# Fitting a nanobody to a helical face of proteasome assembly chaperone 3

This site on proteasome assembly chaperone 3 from Nitrososphaerota poses a problem of mixed chemistry. Its helices present methionine, leucine and isoleucine beside charged side chains, so a binder must cover greasy surface while leaving the charges access to water or a polar partner. The binder here is a 112-residue nanobody.

Target sequence: MTDKLVDEILSLNDELFHLSILKYTNGYLVSVSEGKEPTLGSISLSLKQSNLVNTTIITPSLFSPMVPQLVSELASESSNGIGISSVYLTKDLKPDTVISIIETIKSHLKKL

Starting nanobody: EVQLVESGGGLVQAGGSLRLSCVASGITLIGSPMAWYRQPPGNERDWVATIFQEELTYADSVKGRFTVSRDNAKNTLYLQMNSLEPEDTATYYCWDYFEVIWGQGTLVTVSS

Modelled complex:
Amino acid sequence: MTDKLVDEILSLNDELFHLSILKYTNGYLVSVSEGKEPTLGSISLSLKQSNLVNTTIITPSLFSPMVPQLVSELASESSNGIGISSVYLTKDLKPDTVISIIETIKSHLKKL
Amino acid sequence: EVQLVESGGGLVQAGGSLRLSCVASGITLIGSPMAWYRQPPGNERDWVATIFQEELTYADSVKGRFTVSRDNAKNTLYLQMNSLEPEDTATYYCWDYFEVIWGQGTLVTVSS
Repeated sequence: MTDKLVDEILSLNDELFHLSILKYTNGYLVSVSEGKEPTLGSISLSLKQSNLVNTTIITPSLFSPMVPQLVSELASESSNGIGISSVYLTKDLKPDTVISIIETIKSHLKKL
Repeated sequence: EVQLVESGGGLVQAGGSLRLSCVASGITLIGSPMAWYRQPPGNERDWVATIFQEELTYADSVKGRFTVSRDNAKNTLYLQMNSLEPEDTATYYCWDYFEVIWGQGTLVTVSS
């Protein structure tokens, strides 16, 4: 049960984020939300075929698509398959916060 | 196997210029979000600049003086530093967001 699900609150640089990771046989669904509640945000889909990763992003936000793209591509690479991300933000993140989020996600994906 | 190697650091007088290079091996830099960070002696690591696709962002302390560029043919990220000040003295690191790796660093010393 716990081996297929990550669901936690991250405290990074005095900010809270909700992180969710669901494992599928062919990929991961990763959700990052500002705050404690899981909230859908910018969506990115990454598909790995051989050595190529193709990414499509749908973002209703004025903010950079970098984080949703990074998360879905990391998920796709880690599963050698499909990576889907949902990233809900109300502001651009500080660079150090982005690093911390990505490091945390990569750490979890190595364990799953 | 995957490495980032910074070079181009050295001793320079205030007001001078330096160009730092970050060469990647074992990965391609094309399309990868990357950043420059610096660590002043005895201090925490500070963000300098980020490149993502065609989007360039800079820390306020270096804006207008530093420029990031990428040469995909050489698999190299550059940091052009102009109008250097003693406060720019630090070890400079490049960072690859997707691979989640740091380079080894190159020391820049700016004397007054």

Numbering runs sequentially along each chain, not by an antibody scheme. At the start, the binder's CDR1 and CDR2 loops sit around target M66, CDR3 reaches from target L70 to K106, and the framework meets target P95, D96 and I99. All structures and outcomes below come from computation, not from experiment.

## 1. W95Y

Binder W95, in CDR3, rests against target I99. W95Y on the binder sends predicted binding sharply up from the start, and this candidate becomes the running best. Y95 still meets I99, and binder T50 gains contact with target M66. The smaller ring may let the surfaces settle together.

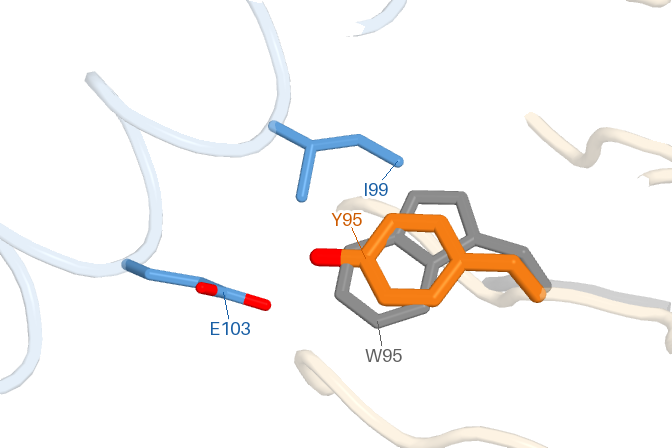
W95Y beside target I99 and E103, with the old side chain gray, the new one orange and target residues blue. These views use one predicted model apiece and draw its polar contacts as dashes; the discussion ignores those that don't recur across predictions.

## 2. Q53R

Binder Q53, in CDR2, only grazes target Q69. With Q53R, the binder likely ranks alongside the running best, so Q53 stays. Arginine hydrogen-bonds to Q69, and the backbone of binder F98 to target K106, but such bonds may merely replace bonds to water.

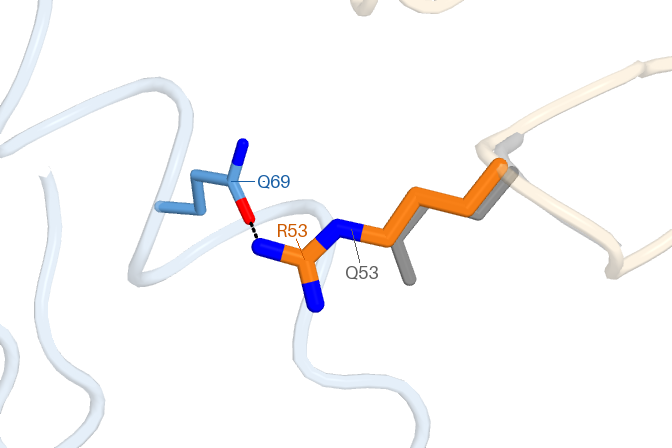
Q53R beside target Q69.

## 3. E99Q

Binder E99, in CDR3, makes a backbone hydrogen bond to target K106. In the E99Q variant, predicted binding is weaker than in the running best. The hydrogen bond survives, so the contacts do not explain the drop. Losing a negative charge near the lysine is one possible cause.

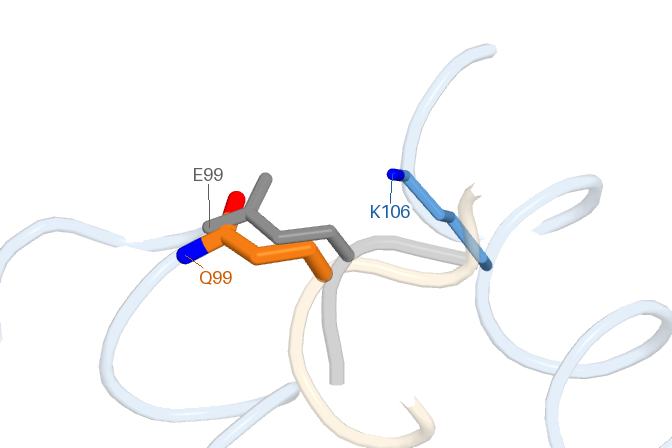
E99Q beside target K106.

## 4. F52W/Y97K

Binder F52, in CDR2, covers target P65, M66 and Q69, while Y97, in CDR3, lies against target M66, L70, V98 and I99. The F52W/Y97K mutant should bind far less avidly than the running best. It cannot be placed reliably on the target. A lysine charge among hydrophobic residues is a plausible cost, but the edits are not separated.

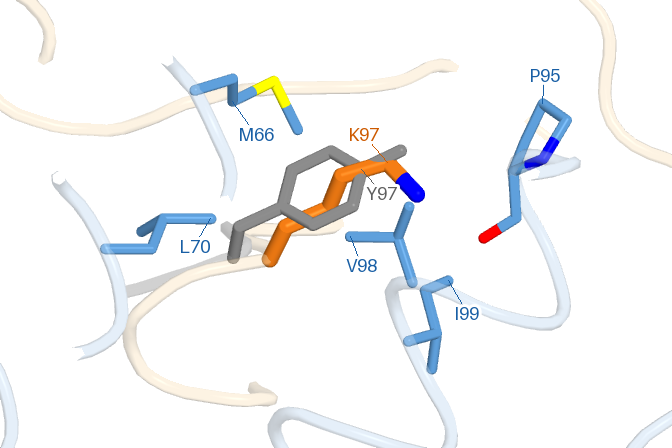
Y97K, with the variant laid onto the earlier design's pose, among target M66, L70, P95, V98 and I99.

## 5. Q53K/Y95W

Binder Q53 brushes target Q69, and binder Y95 touches target I99. Q53K/Y95W probably impairs binding severely relative to the running best. The modelled arrangement is too uncertain to read contacts from. Undoing candidate 1 likely contributes, though the lysine may add its own cost.

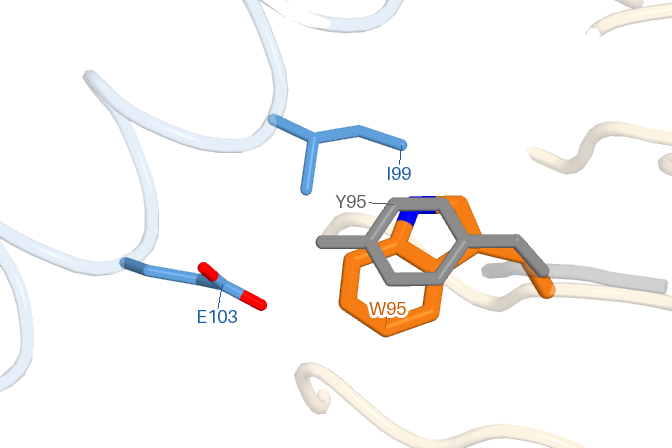
Y95W beside target I99 and E103.

## 6. F98Y

Binder F98, in CDR3, lies across target L70, E73, L74 and E77. F98Y takes predicted binding down from the running best. Of those partners, tyrosine keeps only E73, while adding a backbone hydrogen bond to target K106. Accommodating the hydroxyl may pull the ring off the leucines.

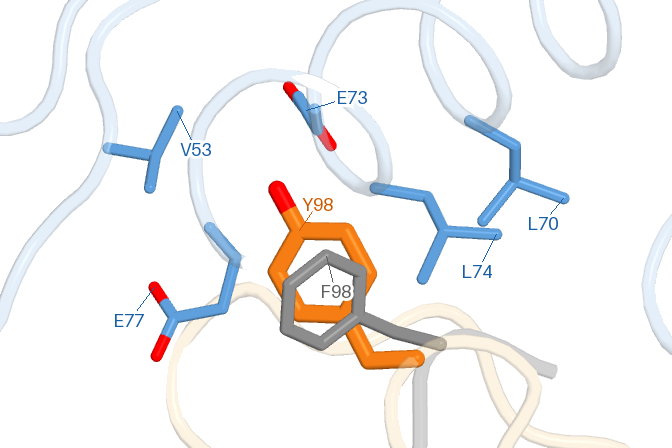
F98Y with target V53, L70, E73, L74 and E77.

## 7. P33W

Binder P33, in CDR1, sits against target M66 and L70. With P33W, the binder likely ranks far below the running best. Tryptophan keeps both and reaches target Q69, but binder F52 loses target P65 and binder Y97 loses target M66. The bulky ring appears to disturb its neighbours' packing.

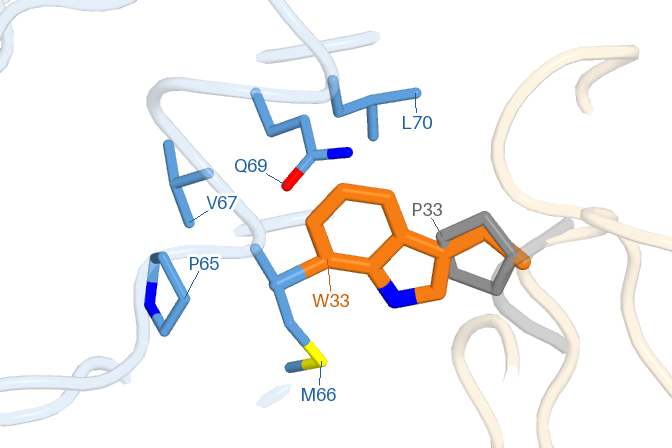
P33W with target P65, M66, V67, Q69 and L70.

## 8. P33A

The same binder proline, touching target M66 and L70, now becomes alanine. In the P33A variant, the modelled association is stronger than in the running best, and the edit is carried forward with W95Y. Alanine keeps both contacts, and the backbone of binder F98 gains a hydrogen bond to target K106. A small residue without proline's backbone constraint may fit more easily.

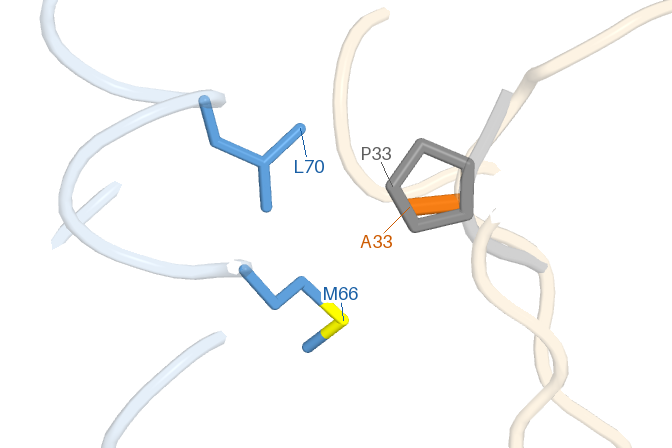
P33A beside target M66 and L70.

## 9. Q53R

With A33 in place, binder Q53 still only skims target Q69. The Q53R mutant should bind about as well as the running best, and the edit is not kept. Arginine again hydrogen-bonds to Q69, which suggests that this bond brings little net gain.

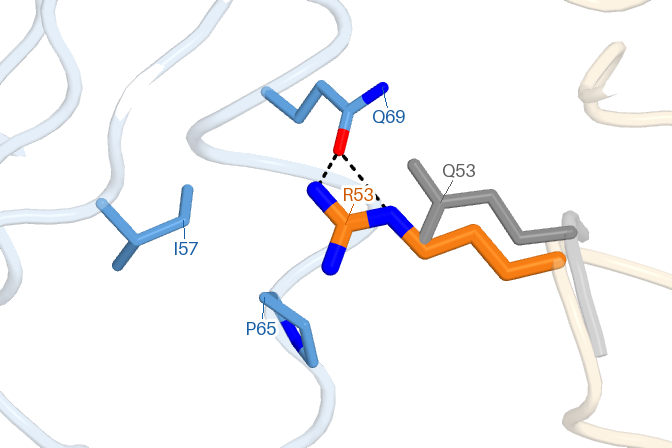
Q53R with target I57, P65 and Q69.

## 10. Y97Q/E99F

Binder Y97 spans target M66, L70, V98 and I99, and the backbone of binder E99 bonds to target K106. Y97Q/E99F probably weakens binding greatly against the running best. No dependable arrangement of the complex emerges. Losing the aromatic ring, the negative charge or both could be responsible.

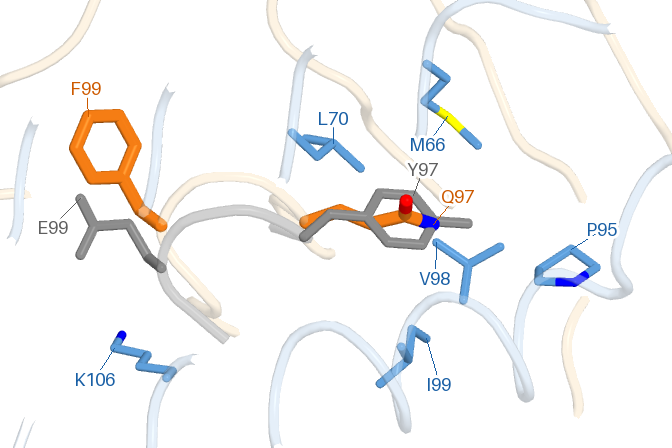
Y97Q/E99F with target M66, L70, P95, V98, I99 and K106.

## 11. F98L/V100L

In CDR3, F98 contacts target L70, E73, L74 and E77 and bonds through its backbone to K106, while binder V100 meets target E103 and K106. F98L/V100L moves predicted binding up, making this candidate the running best.

L98 keeps target L70, E73 and L74, and L100 adds target I102 to the valine's partners. The E77 contact disappears, as do the backbone bonds from binder 98 and 99 to K106 and the contact of binder W102 with target I99. Better hydrophobic fit may outweigh these losses, though neither leucine can be credited alone.

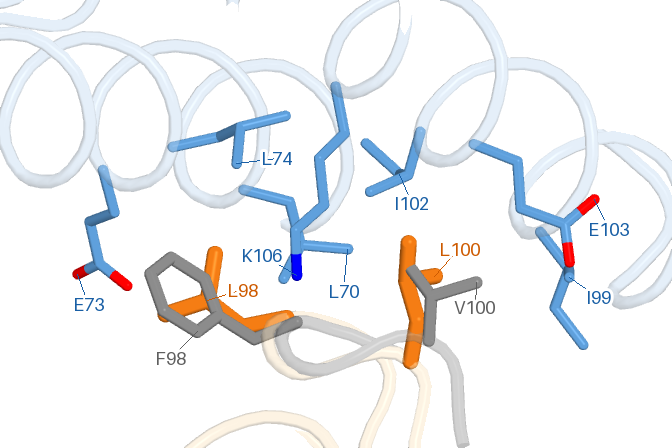
F98L/V100L with target L70, E73, L74, I99, I102, E103 and K106.

## 12. I30D

Binder I30, in CDR1, has no lasting contact with the target. With I30D, the binder likely ranks level with the running best, so I30 stays. Aspartate finds no steady partner either, which probably explains why so different a side chain is tolerated.

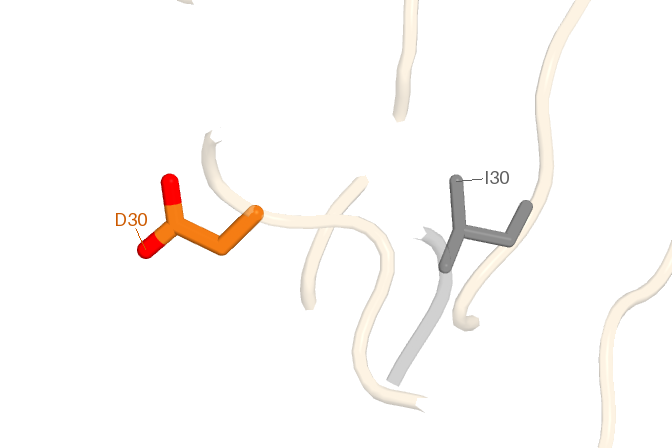
I30D, with the old binder laid onto the new pose and no target residue near enough to draw.

## 13. F52S

The ring of binder F52 lies over target P65, M66 and Q69. In the F52S variant, binding is computed to be weaker than in the running best. Serine reaches only M66, and binder L98 loses target L70. A short polar side chain seems unable to replace the ring's broad cover.

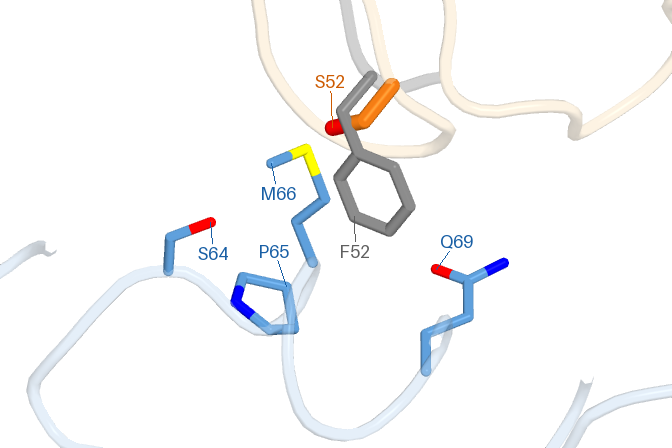
F52S with target S64, P65, M66 and Q69.

## 14. L100I

Binder L100 touches target I102, E103 and K106. The L100I mutant should hold the target less tightly than the running best. Isoleucine keeps those partners and binder W102 regains target I99, but binder L98 loses target L70. Branching nearer the backbone may shift the loop.

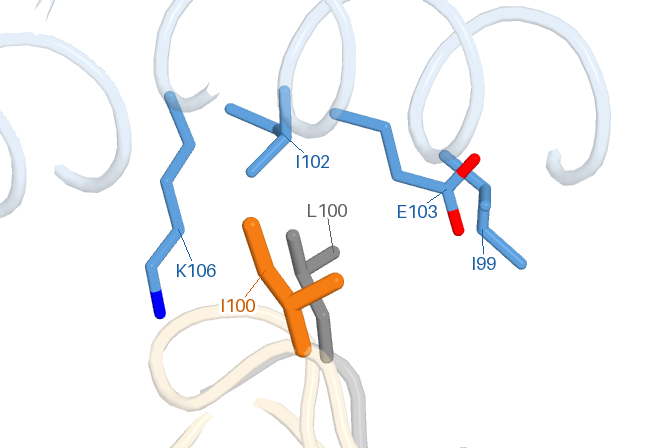
L100I with target I99, I102, E103 and K106.

## 15. A33T/Y95R

Binder A33 meets target M66 and L70, and binder Y95 meets target I99. A33T/Y95R probably leaves binding far poorer than in the running best. Those contacts persist, R95 forms a salt bridge with target E103, and the backbone of binder L98 bonds to target K106. However, binder Y37 loses target D96 and I99, and binder T50 loses target M66. The new polar bonds apparently cannot repay that disruption, which either edit could cause.

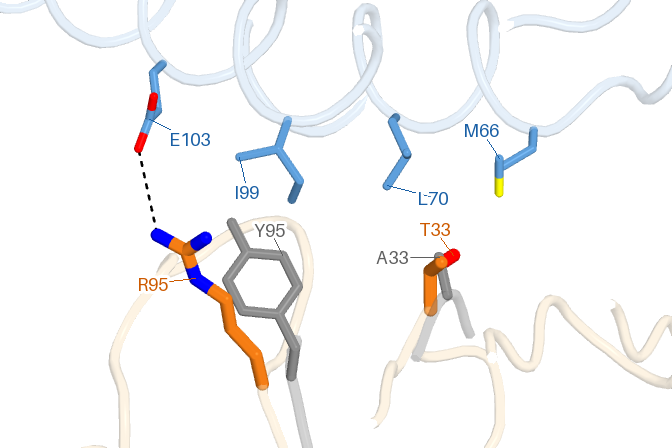
A33T/Y95R with target M66, L70, I99 and E103.

## 16. Y95V

Binder Y95, resting on target I99, becomes valine. Y95V leaves predicted binding about flat against the running best, so tyrosine stays. Valine makes no persistent target contact, but binder L100 and W102 now touch I99, perhaps compensating for the missing ring.

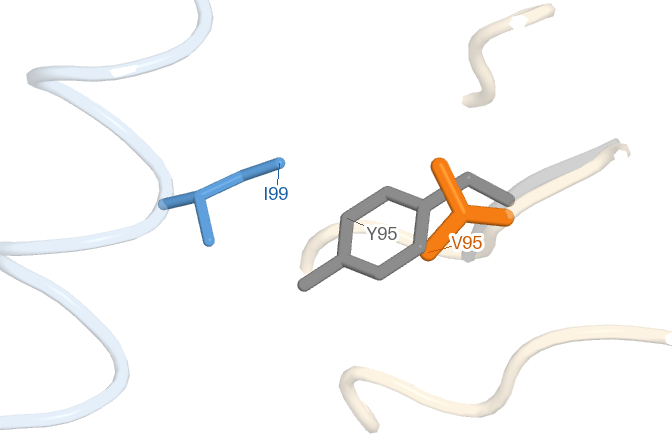
Y95V beside target I99.

## 17. Y95W

Binder Y95, against target I99, returns to tryptophan, this time as a lone edit. With Y95W, the binder likely ranks below the running best. Tryptophan still touches I99, but binder L98 loses target L70. Since valine is tolerated, excess bulk is a likelier cause than loss of the hydroxyl.

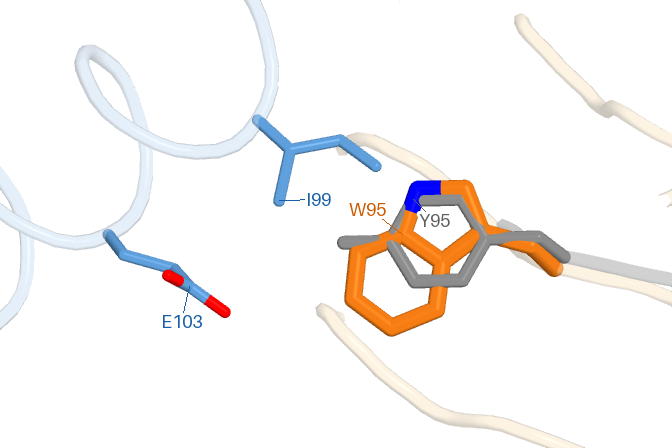
Y95W with target I99 and E103.

## 18. F52W/Y97V

Binder F52 covers target P65, M66 and Q69, and binder Y97 bridges target M66, L70, V98 and I99. In the F52W/Y97V variant, expected binding is far weaker than in the running best. W52 keeps the same partners, whereas V97 reaches only target I99 and I102.

Binder A33, L98 and L100 lose target M66, E73 and I102, respectively. Hydrogen bonds appear from binder Y95 to target E103 and from the backbone of binder 98 and 99 to target K106. Removing the central ring may loosen the surrounding packing, but W52 could share the blame.

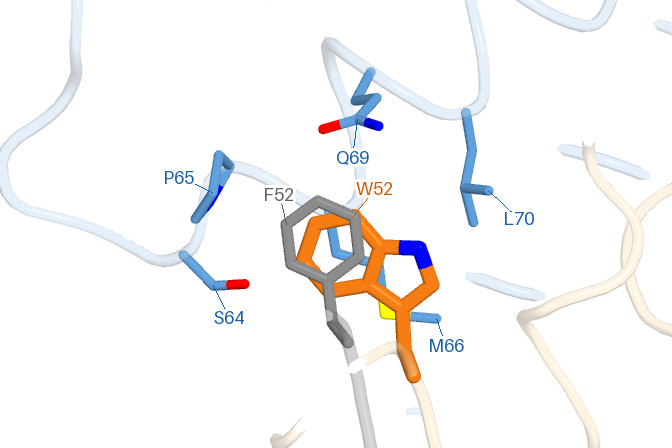
F52W with target S64, P65, M66, Q69 and L70.

## 19. F52G

This edit removes the binder side chain that lies on target P65, M66 and Q69. The F52G mutant should bind less avidly than the running best. Glycine holds no stable contact, which, like the serine result, suggests that the ring's packing matters.

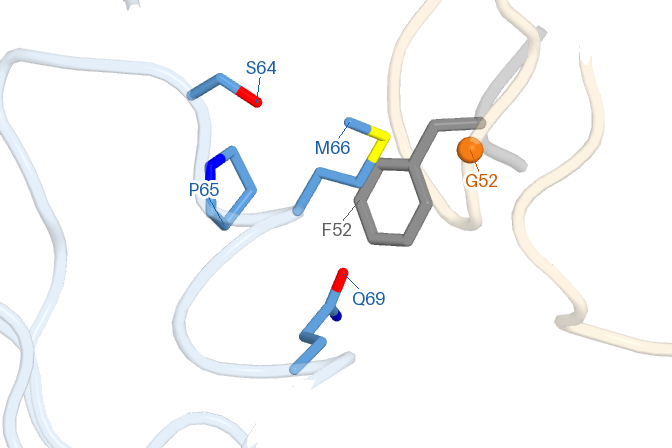
F52G with target S64, P65, M66 and Q69.

## The best design and what the target wants

The best design overall is candidate 11, carrying P33A/W95Y/F98L/V100L. It is predicted to bind far better than the start, and its interface is modelled with confidence.

Final nanobody: EVQLVESGGGLVQAGGSLRLSCVASGITLIGSAMAWYRQPPGNERDWVATIFQEELTYADSVKGRFTVSRDNAKNTLYLQMNSLEPEDTATYYCYDYLELIWGQGTLVTVSS

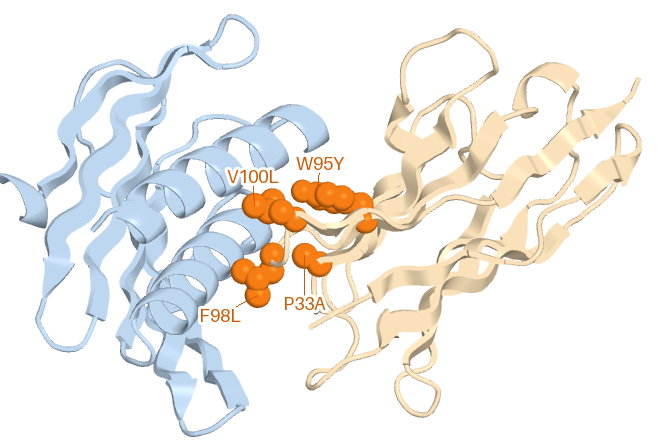
The whole final complex, with the target pale blue, the binder pale orange and side chains that differ from the start as orange spheres.

The predictions favor well-fitted hydrophobic cover over target M66, L70, L74, I99 and I102. On the binder, that means phenylalanine at 52, a small alanine at 33, tyrosine or valine at 95, and leucines together at 98 and 100. Y97 lies at the centre and looks worth preserving, although it is only ever replaced alongside another edit. Binder Y37, W47 and T50 extend the packing, while Y37, Q53 and E55 hydrogen-bond to target D96, Q69 and S64, respectively, in the final model.

The predictions disfavor tryptophan at binder 33 or 95, serine or glycine at 52, tyrosine at 98, glutamine in place of E99, and isoleucine in place of L100. Added hydrogen bonds or a salt bridge bring no dependable gain, so the favored approach is to size each side chain to fit without displacing its neighbours.